Changing a minibinder against a PrcB C-terminal domain-containing protein

The target is the PrcB C-terminal domain-containing protein from Calderihabitans maritimus.

Target sequence: MGQVLVGLEKLPAPQAANWVESLHRSAGVFQKKFGGYRVLLIAAGEKPTGGYDVKVEQVSLQEGKKWVVQVVFTEPKPGQMVTQAITYPYEVVAIPDDGHPIEVHKVEGKILEKLRIQEAE

Starting binder sequence: DYKNSVELFVFKGDKVYEININKKTGSFKVRVSDDATGEDFSDDPTPEDKKEAKKHAKKFLKDLKKLQ

This is the structural model for those sequences.
């Protein structure tokens, strides 16, 4: 039963890291089951430099019915020193496989956008 | 009664705040882990941790009202 885990190094199954490695360059939100967890890959896709990030700010189980993941995509600030190399920012979240649906919401200031979750093979 | 309950996990820095909120009354209970894995939650958060968690709980409830 579940904890909510954020971060590649926190994933409950080693096979999940291989799955992330195979897919993280594609922009999107992807889901796959590993053991008793549903692992979400939230990937921003290709970025021209470093300094971009994907941050999971909070996860909630609302009314015992629905998981909601709130994610922020950040950009480097004007004038920020960044690595001059292509990057692929992402974050991973493991949520208990408890039968409740999951929604992923992109937060941008006061705007919430519900992201499409793609079931990975 | 799960109808009014929200189990909220907030990830900030090296800490995870587990905040159990009753959205009808606005009351909440806080546990904190200094390990981002969400293990070893303490039932006795510091005043500083309580203040941070309260901020997040209030913001969550405010945002929830706007969706209703």
């Amino acid at each position: 039963m579940g904890q909510v885990l954020v971060g590649l190094e926190k994933l409950p199954a080693p096979q999940a890291a291989n799955w992330v490695e195979s897919l993280h360059r594609s922009a999107g939100v992807f889901q796959k089951k590993f053991g008793g967890y549903r692992v979400l890959l939230i990937a921003a896709g290709e970025k021209p430099t470093g300094g971009y990030d994907v941050k999971v700010e909070q996860v909630s189980l609302q009314e015992g019915k629905k998981w909601v993941v709130q994610v922020v995509f950040t950009e480097p600030k004007p004038g920020q020193m960044v690595t001059q190399a292509i990057t692929y920012p992402y974050e991973v979240v493991a949520i208990p496989d408890d039968g409740h649906p999951i929604e992923v919401h992109k937060v941008e200031g006061k705007i919430l956008e519900k992201l499409r979750i793609q079931e990975a093979e | 009664d799960y109808k009014n309950s929200v189990e909220l996990f907030v990830f900030k820095g090296d800490k995870v705040y587990e905040i159990n909120i009753n959205k009808k009354t606005g009351s909440f209970k806080v546990r904190v882990s200094d390990d981002a894995t969400g293990e070893d939650f303490s039932d006795d958060p510091t005043p500083e941790d309580k203040k941070e968690a309260k901020k997040h709980a209030k913001k969550f409830l405010k945002d929830l009202k706007k969706l209703q």

All structures here, and all judgments of whether a change strengthens, weakens or preserves binding, are computed rather than measured.

Trial 1. V6I+V10A lowers predicted affinity relative to the starting design, which remains the template, the best design so far. In the binder's first strand, Val6 rests against target Gln62 and Val10 against target Gln58, whereas Ile6 and Ala10 only graze the target. Alanine is probably too short to reach, and the extra carbon of isoleucine buys no packing, though either change could be responsible.

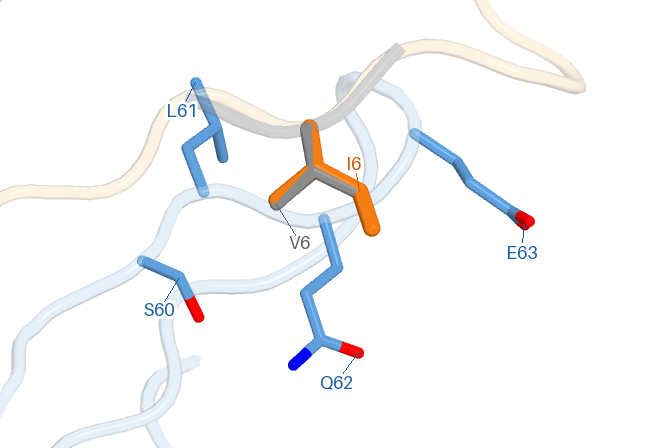
V6I beside target Ser60, Leu61, Gln62 and Glu63, with the old side chain gray, the new one orange and target residues blue. In every panel, a dashed line is a polar contact in that particular model; some don't hold up in repeat predictions, and the text doesn't count them.

Trial 2. Y2K+S5G+F9L produces weaker predicted binding. In the template, Tyr2 is marginal, Ser5 pairs its backbone with target Glu63, and Phe9 pairs with target Val59 while laying its ring against target Val4 and Trp67. The variant cannot be placed reliably, but glycine may loosen the strand and leucine may cover that hydrophobic patch less well.

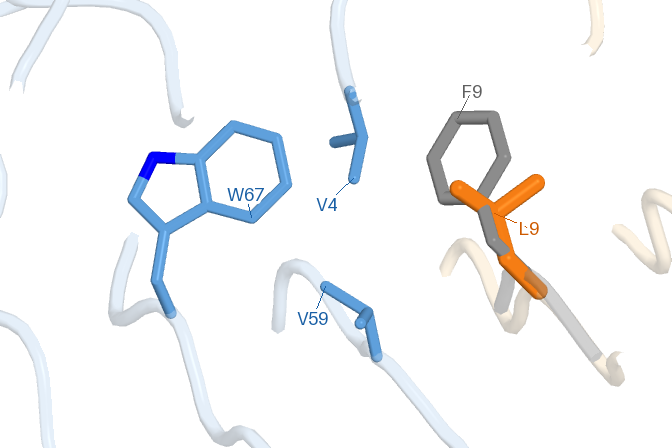
F9L with target Val4, Val59 and Trp67.

Trial 3. With L8Q+V10S, the modelled interaction suffers badly. Binder Leu8 and Val10 both lean on target Gln58, and their polar replacements leave no dependable bound arrangement. Although glutamine has a polar tip, what it offers here may be the nonpolar stem of its side chain.

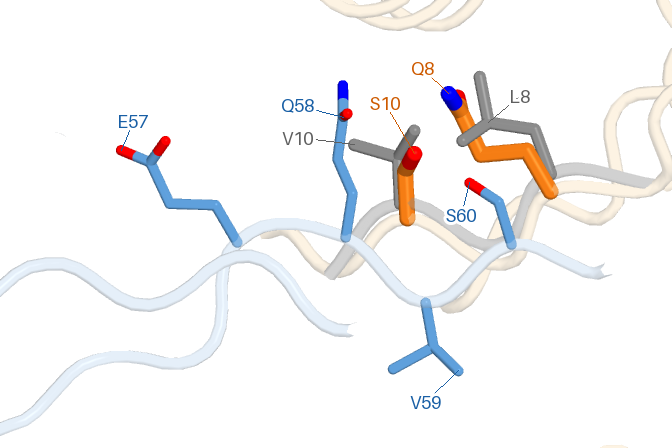
L8Q+V10S opposite target Glu57, Gln58, Val59 and Ser60.

Trial 4. Once L8K+F11N is made, binding is expected to fall far below the template's. Besides replacing Leu8, this removes the binder's Phe11 ring from target Val4, Val6 and Val59. The resulting complex is too uncertain to read, but a small polar asparagine would seem a poor partner for a cluster of valines.

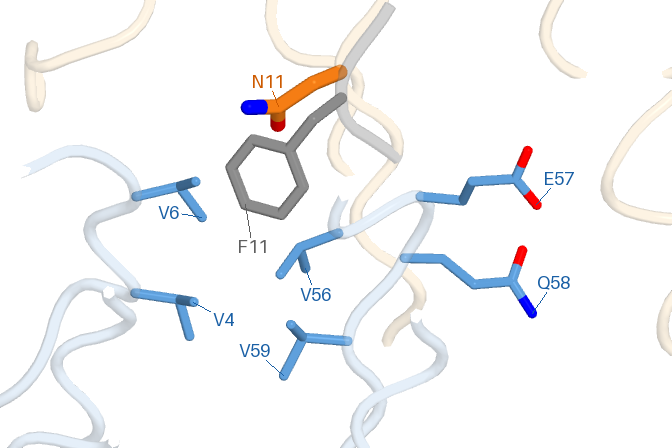
F11N laid onto the template's pose, near target Val4, Val6, Glu57 and Val59.

Trial 5. K3Y+S5L is predicted to reduce affinity. Binder Tyr3 brushes target Glu63 as lysine did, and binder Leu5 keeps the backbone hydrogen bond to that residue. The backbone of binder Gly38 even gains a hydrogen bond to target Gln3, so the contacts do not explain the decline.

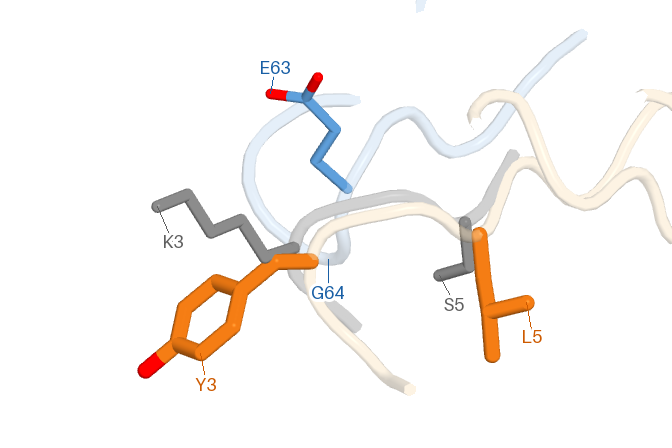
K3Y+S5L beside target Glu63 and Gly64.

Trial 6. The computed affinity of L8F+F9Y comes out far behind the template's. Binder Leu8, against target Gln58, becomes a bulky ring, while binder Phe9, against target Val4 and Trp67, acquires a hydroxyl. Crowding or burial of that polar group could be the cost, but there is no trustworthy pose in which to check.

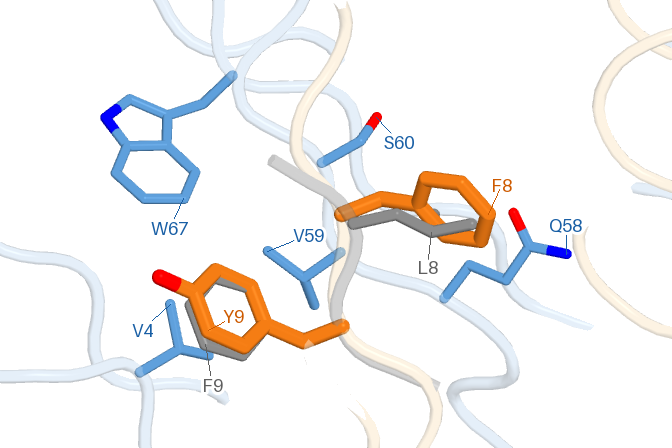
L8F+F9Y with target Val4, Gln58, Val59, Ser60 and Trp67.

Trial 7. Y2N+F60Y brings a decline in predicted affinity. Binder position 2 stays at the fringe of target Glu63 and Gly64. Phe60, on the binder's helix, sits against target Ser60, but Tyr60 gives that up and only skims target Gln62. The hydroxyl may displace the ring, although its effect is not isolated.

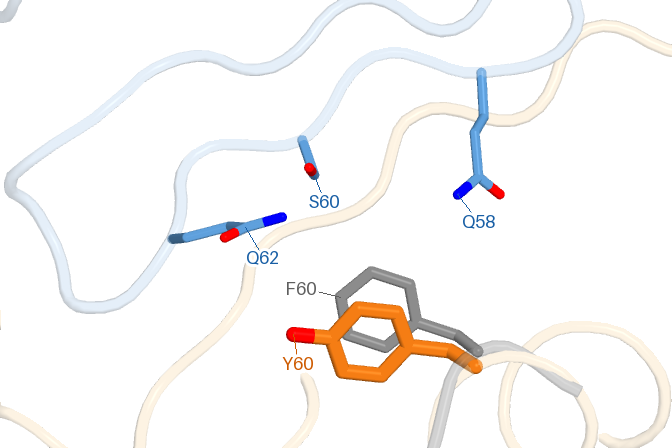
F60Y near target Gln58, Ser60 and Gln62.

Trial 8. S5L+V6S produces tighter predicted binding and becomes the template. Binder Ser6 trades valine's packing against target Gln62 for a hydrogen bond to the backbone of target Glu63, and binder Leu5 pairs its backbone with both Glu63 and Gly64 of the target. Binder Phe11 also gains packing against target Val56 and Glu57, as does binder Leu64 against target Glu63. Since S5L lost ground alongside K3Y, serine is the likelier contributor, perhaps because a small hydroxyl suits this target loop, but it is not tested alone.

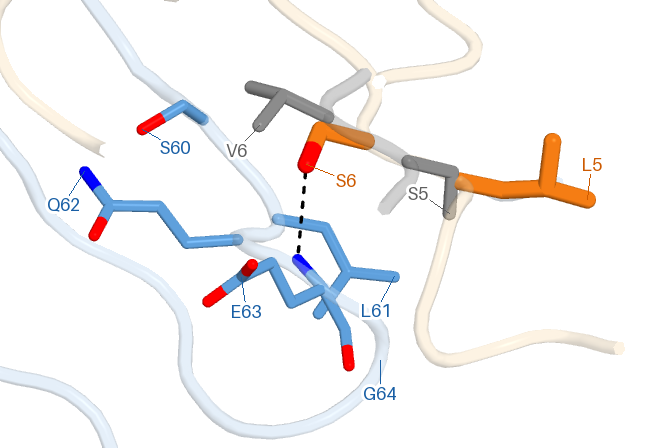
S5L+V6S along the target from Ser60 to Gly64.

Trial 9. With E7H+D49E, the modelled interaction is essentially unaffected, and the template stays. Binder His7 keeps glutamate's backbone hydrogen bond to target Leu61, a bond that needs no particular side chain. Binder position 49, in the helix, has no lasting contact with the target either way.

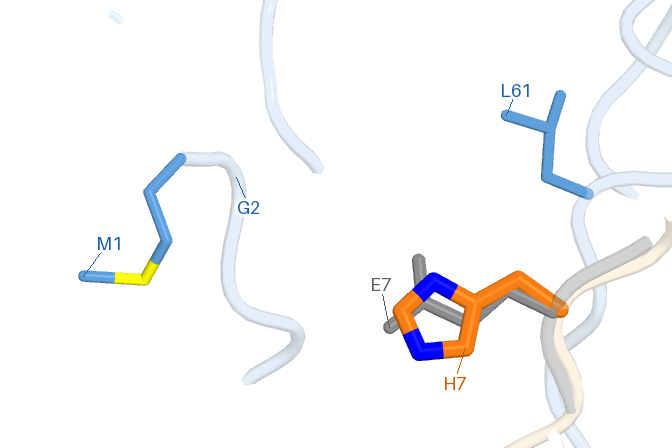
E7H with target Met1, Gly2 and Leu61.

Trial 10. After F11L+F60M+Q68A, binding is expected to decrease. Binder Leu11 retains the backbone pairing and still meets target Val6 and Glu57, but loses target Val56 and Val59, suggesting that it cannot span the patch as a ring does. Binder Met60 only grazes target Gln62, where phenylalanine packed. The binder also loses the faint touch of Gln68 and the packing of Lys23, both on target Glu63.

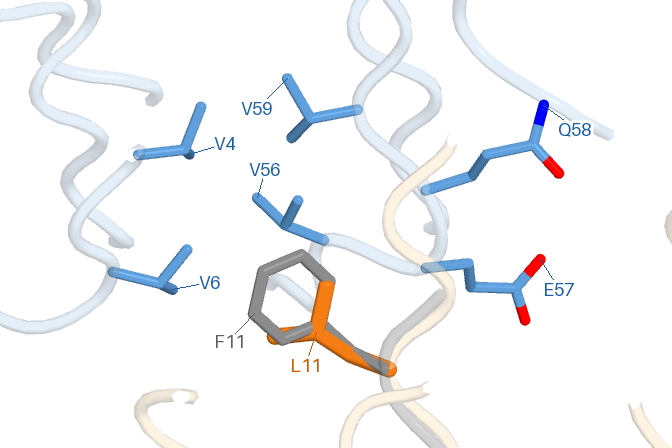
F11L among target Val6, Val56, Glu57 and Val59.

Trial 11. K3N+L8Y+T37D is predicted to reduce affinity sharply. In the template, Lys3 is peripheral, Leu8 lies against target Gln58 and Ser60, and the loop residue Thr37 against target Lys10. Aspartate near a lysine looks attractive, yet no convincing complex emerges. Each replacement of Leu8 has accompanied a large loss, so tyrosine may be masking whatever the aspartate does.

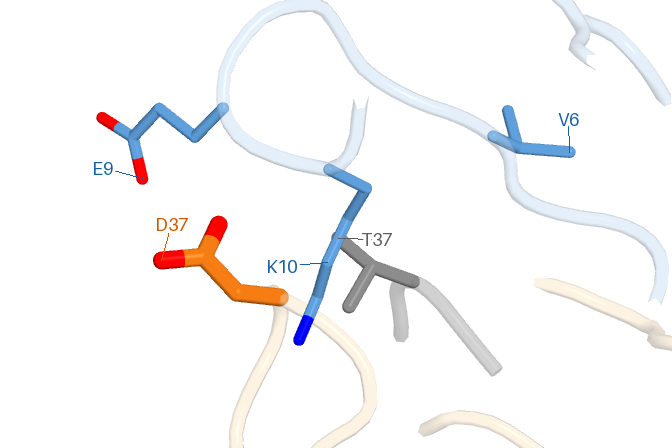
T37D near target Val6, Glu9 and Lys10.

Trial 12. The computed affinity of L5V+E7M+V10H comes out behind. Binder Val5 keeps the backbone bond to target Glu63 but drops the one to Gly64, while binder Met7 still pairs with target Leu61. Binder His10 exchanges packing against target Gln58 for a hydrogen bond to the backbone of target Glu57. Binder Ser6 picks up target Gln62, but binder Phe11 and Leu64 stop packing against target Glu57 and Glu63, respectively. The new contacts apparently do not repay the lost ones.

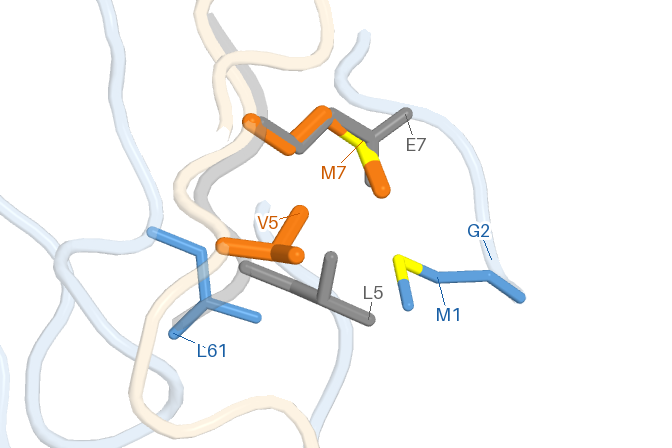
L5V+E7M with target Met1, Gly2 and Leu61.

Trial 13. K3D+L5Y lowers predicted affinity. Binder Asp3 only brushes target Glu63 and Lys65, binder Tyr5 loses the backbone bond to target Gly64, and binder Phe11 no longer packs against target Val56. That Gly64 bond is missing in both the valine and tyrosine variants, hinting that leucine helps seat this end of the strand.

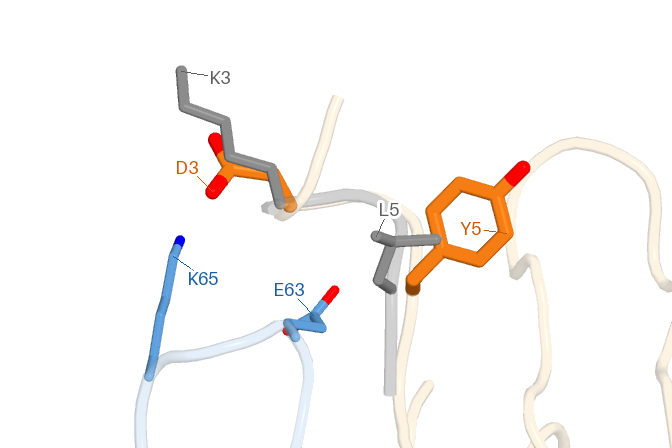
K3D+L5Y beside target Glu63 and Lys65.

Trial 14. Y2D+K3V produces tighter predicted binding and is carried forward as the template. Binder Asp2 skims target Glu63 and Gly64 just as tyrosine did, and binder Val3 lightly touches target Lys65 as well as Glu63. Such faint contacts do not account for the gain.

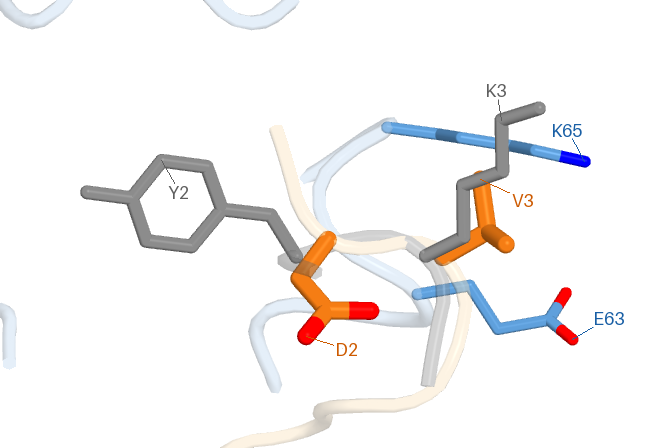
Y2D+K3V beside target Glu63 and Lys65.

Trial 15. With T37S+P45V+H56F, the modelled interaction benefits, and this variant becomes the template. Binder Ser37 preserves threonine's backbone bond to target Val6 and its packing against target Lys10. Binder positions 45 and 56 make no persistent target contact before or after. What is new is binder Asp1, which settles against target Gly64 and hydrogen-bonds to target His100. The effect may be indirect, and no single change can take the credit.

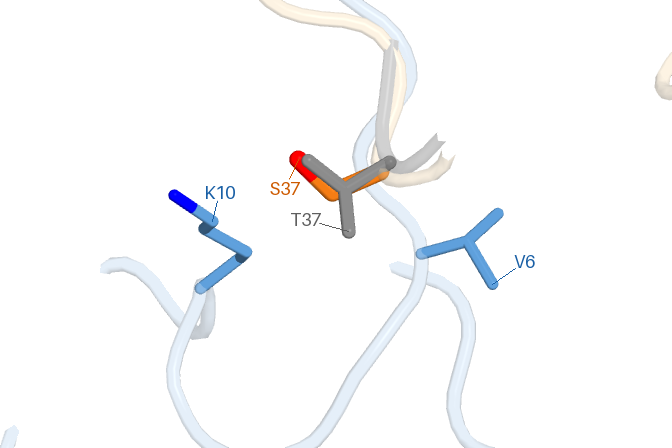
T37S with target Val6 and Lys10.

Trial 16. Once V3K+E18D+S37P is made, binding is expected to drop steeply. The binder adopts a different pose, with its Lys3 grazing target Arg116, and its position 18, in the second strand, still makes no stable contact. Binder Pro37 loses serine's hold on target Val6 and Lys10. Proline restricts the backbone and lacks an amide hydrogen, so it plausibly disrupts this loop's attachment.

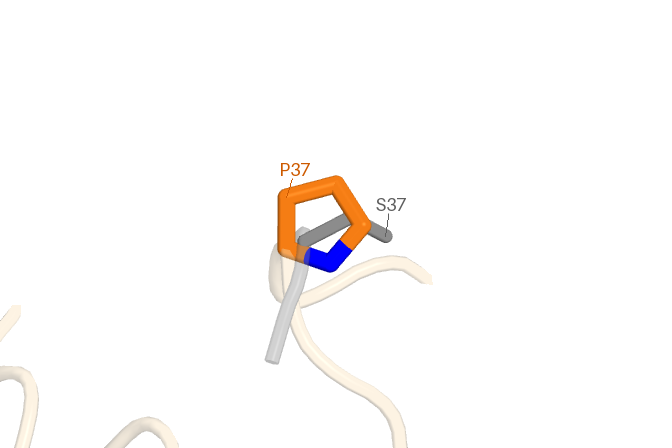
S37P with the template laid onto the variant's pose and no target residue close enough to draw.

Trial 17. The computed affinity of V10N+F41S comes out far behind the template's, with no reliable placement on the target. Binder Val10 only lightly touches target Glu57 and Gln58 in the template, and binder Phe41 has no regular target contact, so the contacts explain little. Asparagine favors strands less than valine does, and losing a large hydrophobic residue may unsettle the binder's own fold.

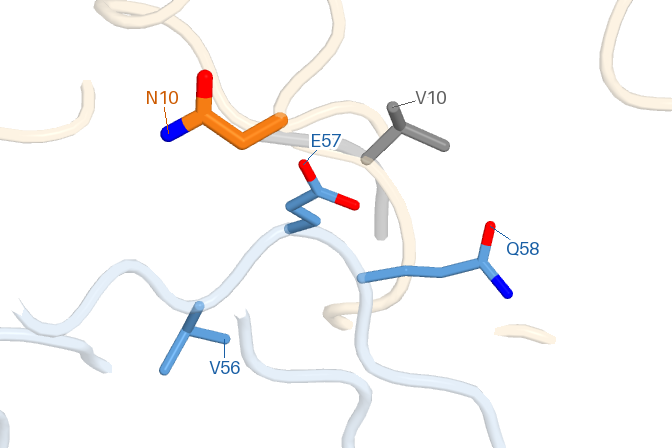
V10N laid onto the template's pose, near target Val56, Glu57 and Gln58.

The best design is that of trial 15. It carries Y2D+K3V+S5L+V6S+T37S+P45V+H56F and is predicted to bind far better than the start.

Final binder sequence: DDVNLSELFVFKGDKVYEININKKTGSFKVRVSDDASGEDFSDDVTPEDKKEAKKFAKKFLKDLKKLQ

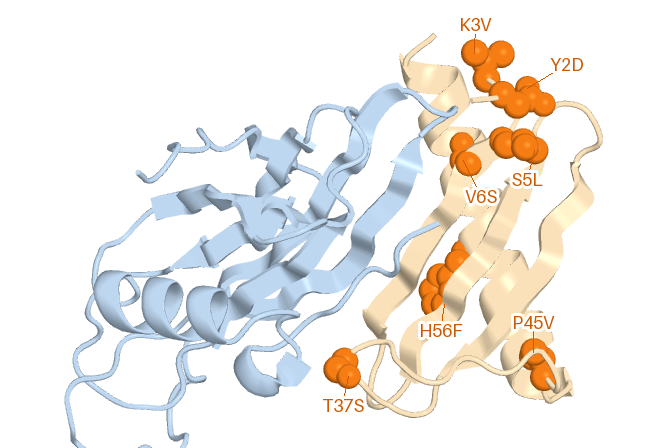
The final complex, with the target pale blue, the binder pale orange and side chains that differ from the start as orange spheres.

The predictions favor a binder strand whose backbone at positions 5, 7, 9 and 11 pairs with the target from Gly64 back to Glu57. Side-chain preferences are inferred from grouped changes. They point to phenylalanine at binder positions 9 and 11 over the target's valines, leucine at 8 against target Gln58, valine at 10, and leucine at 5 with serine at 6 beside the target's Glu63 loop. Binder position 7 accepts glutamate or histidine.

Around that strand, the favored binder packs its helix residues Phe60 and Leu64 over target Ser60, Gln62 and Glu63. Its Lys23 forms a salt bridge with target Glu63, its Asp35 and Glu39 do so with target Lys10, and its Asp1 reaches target His100. Serine or threonine at binder position 37 keeps the backbone bond to target Val6. The predictions argue against polar or aromatic residues at binder position 8, smaller or more polar replacements for the binder's interface phenylalanines, and glycine or proline where its backbone must pair with the target.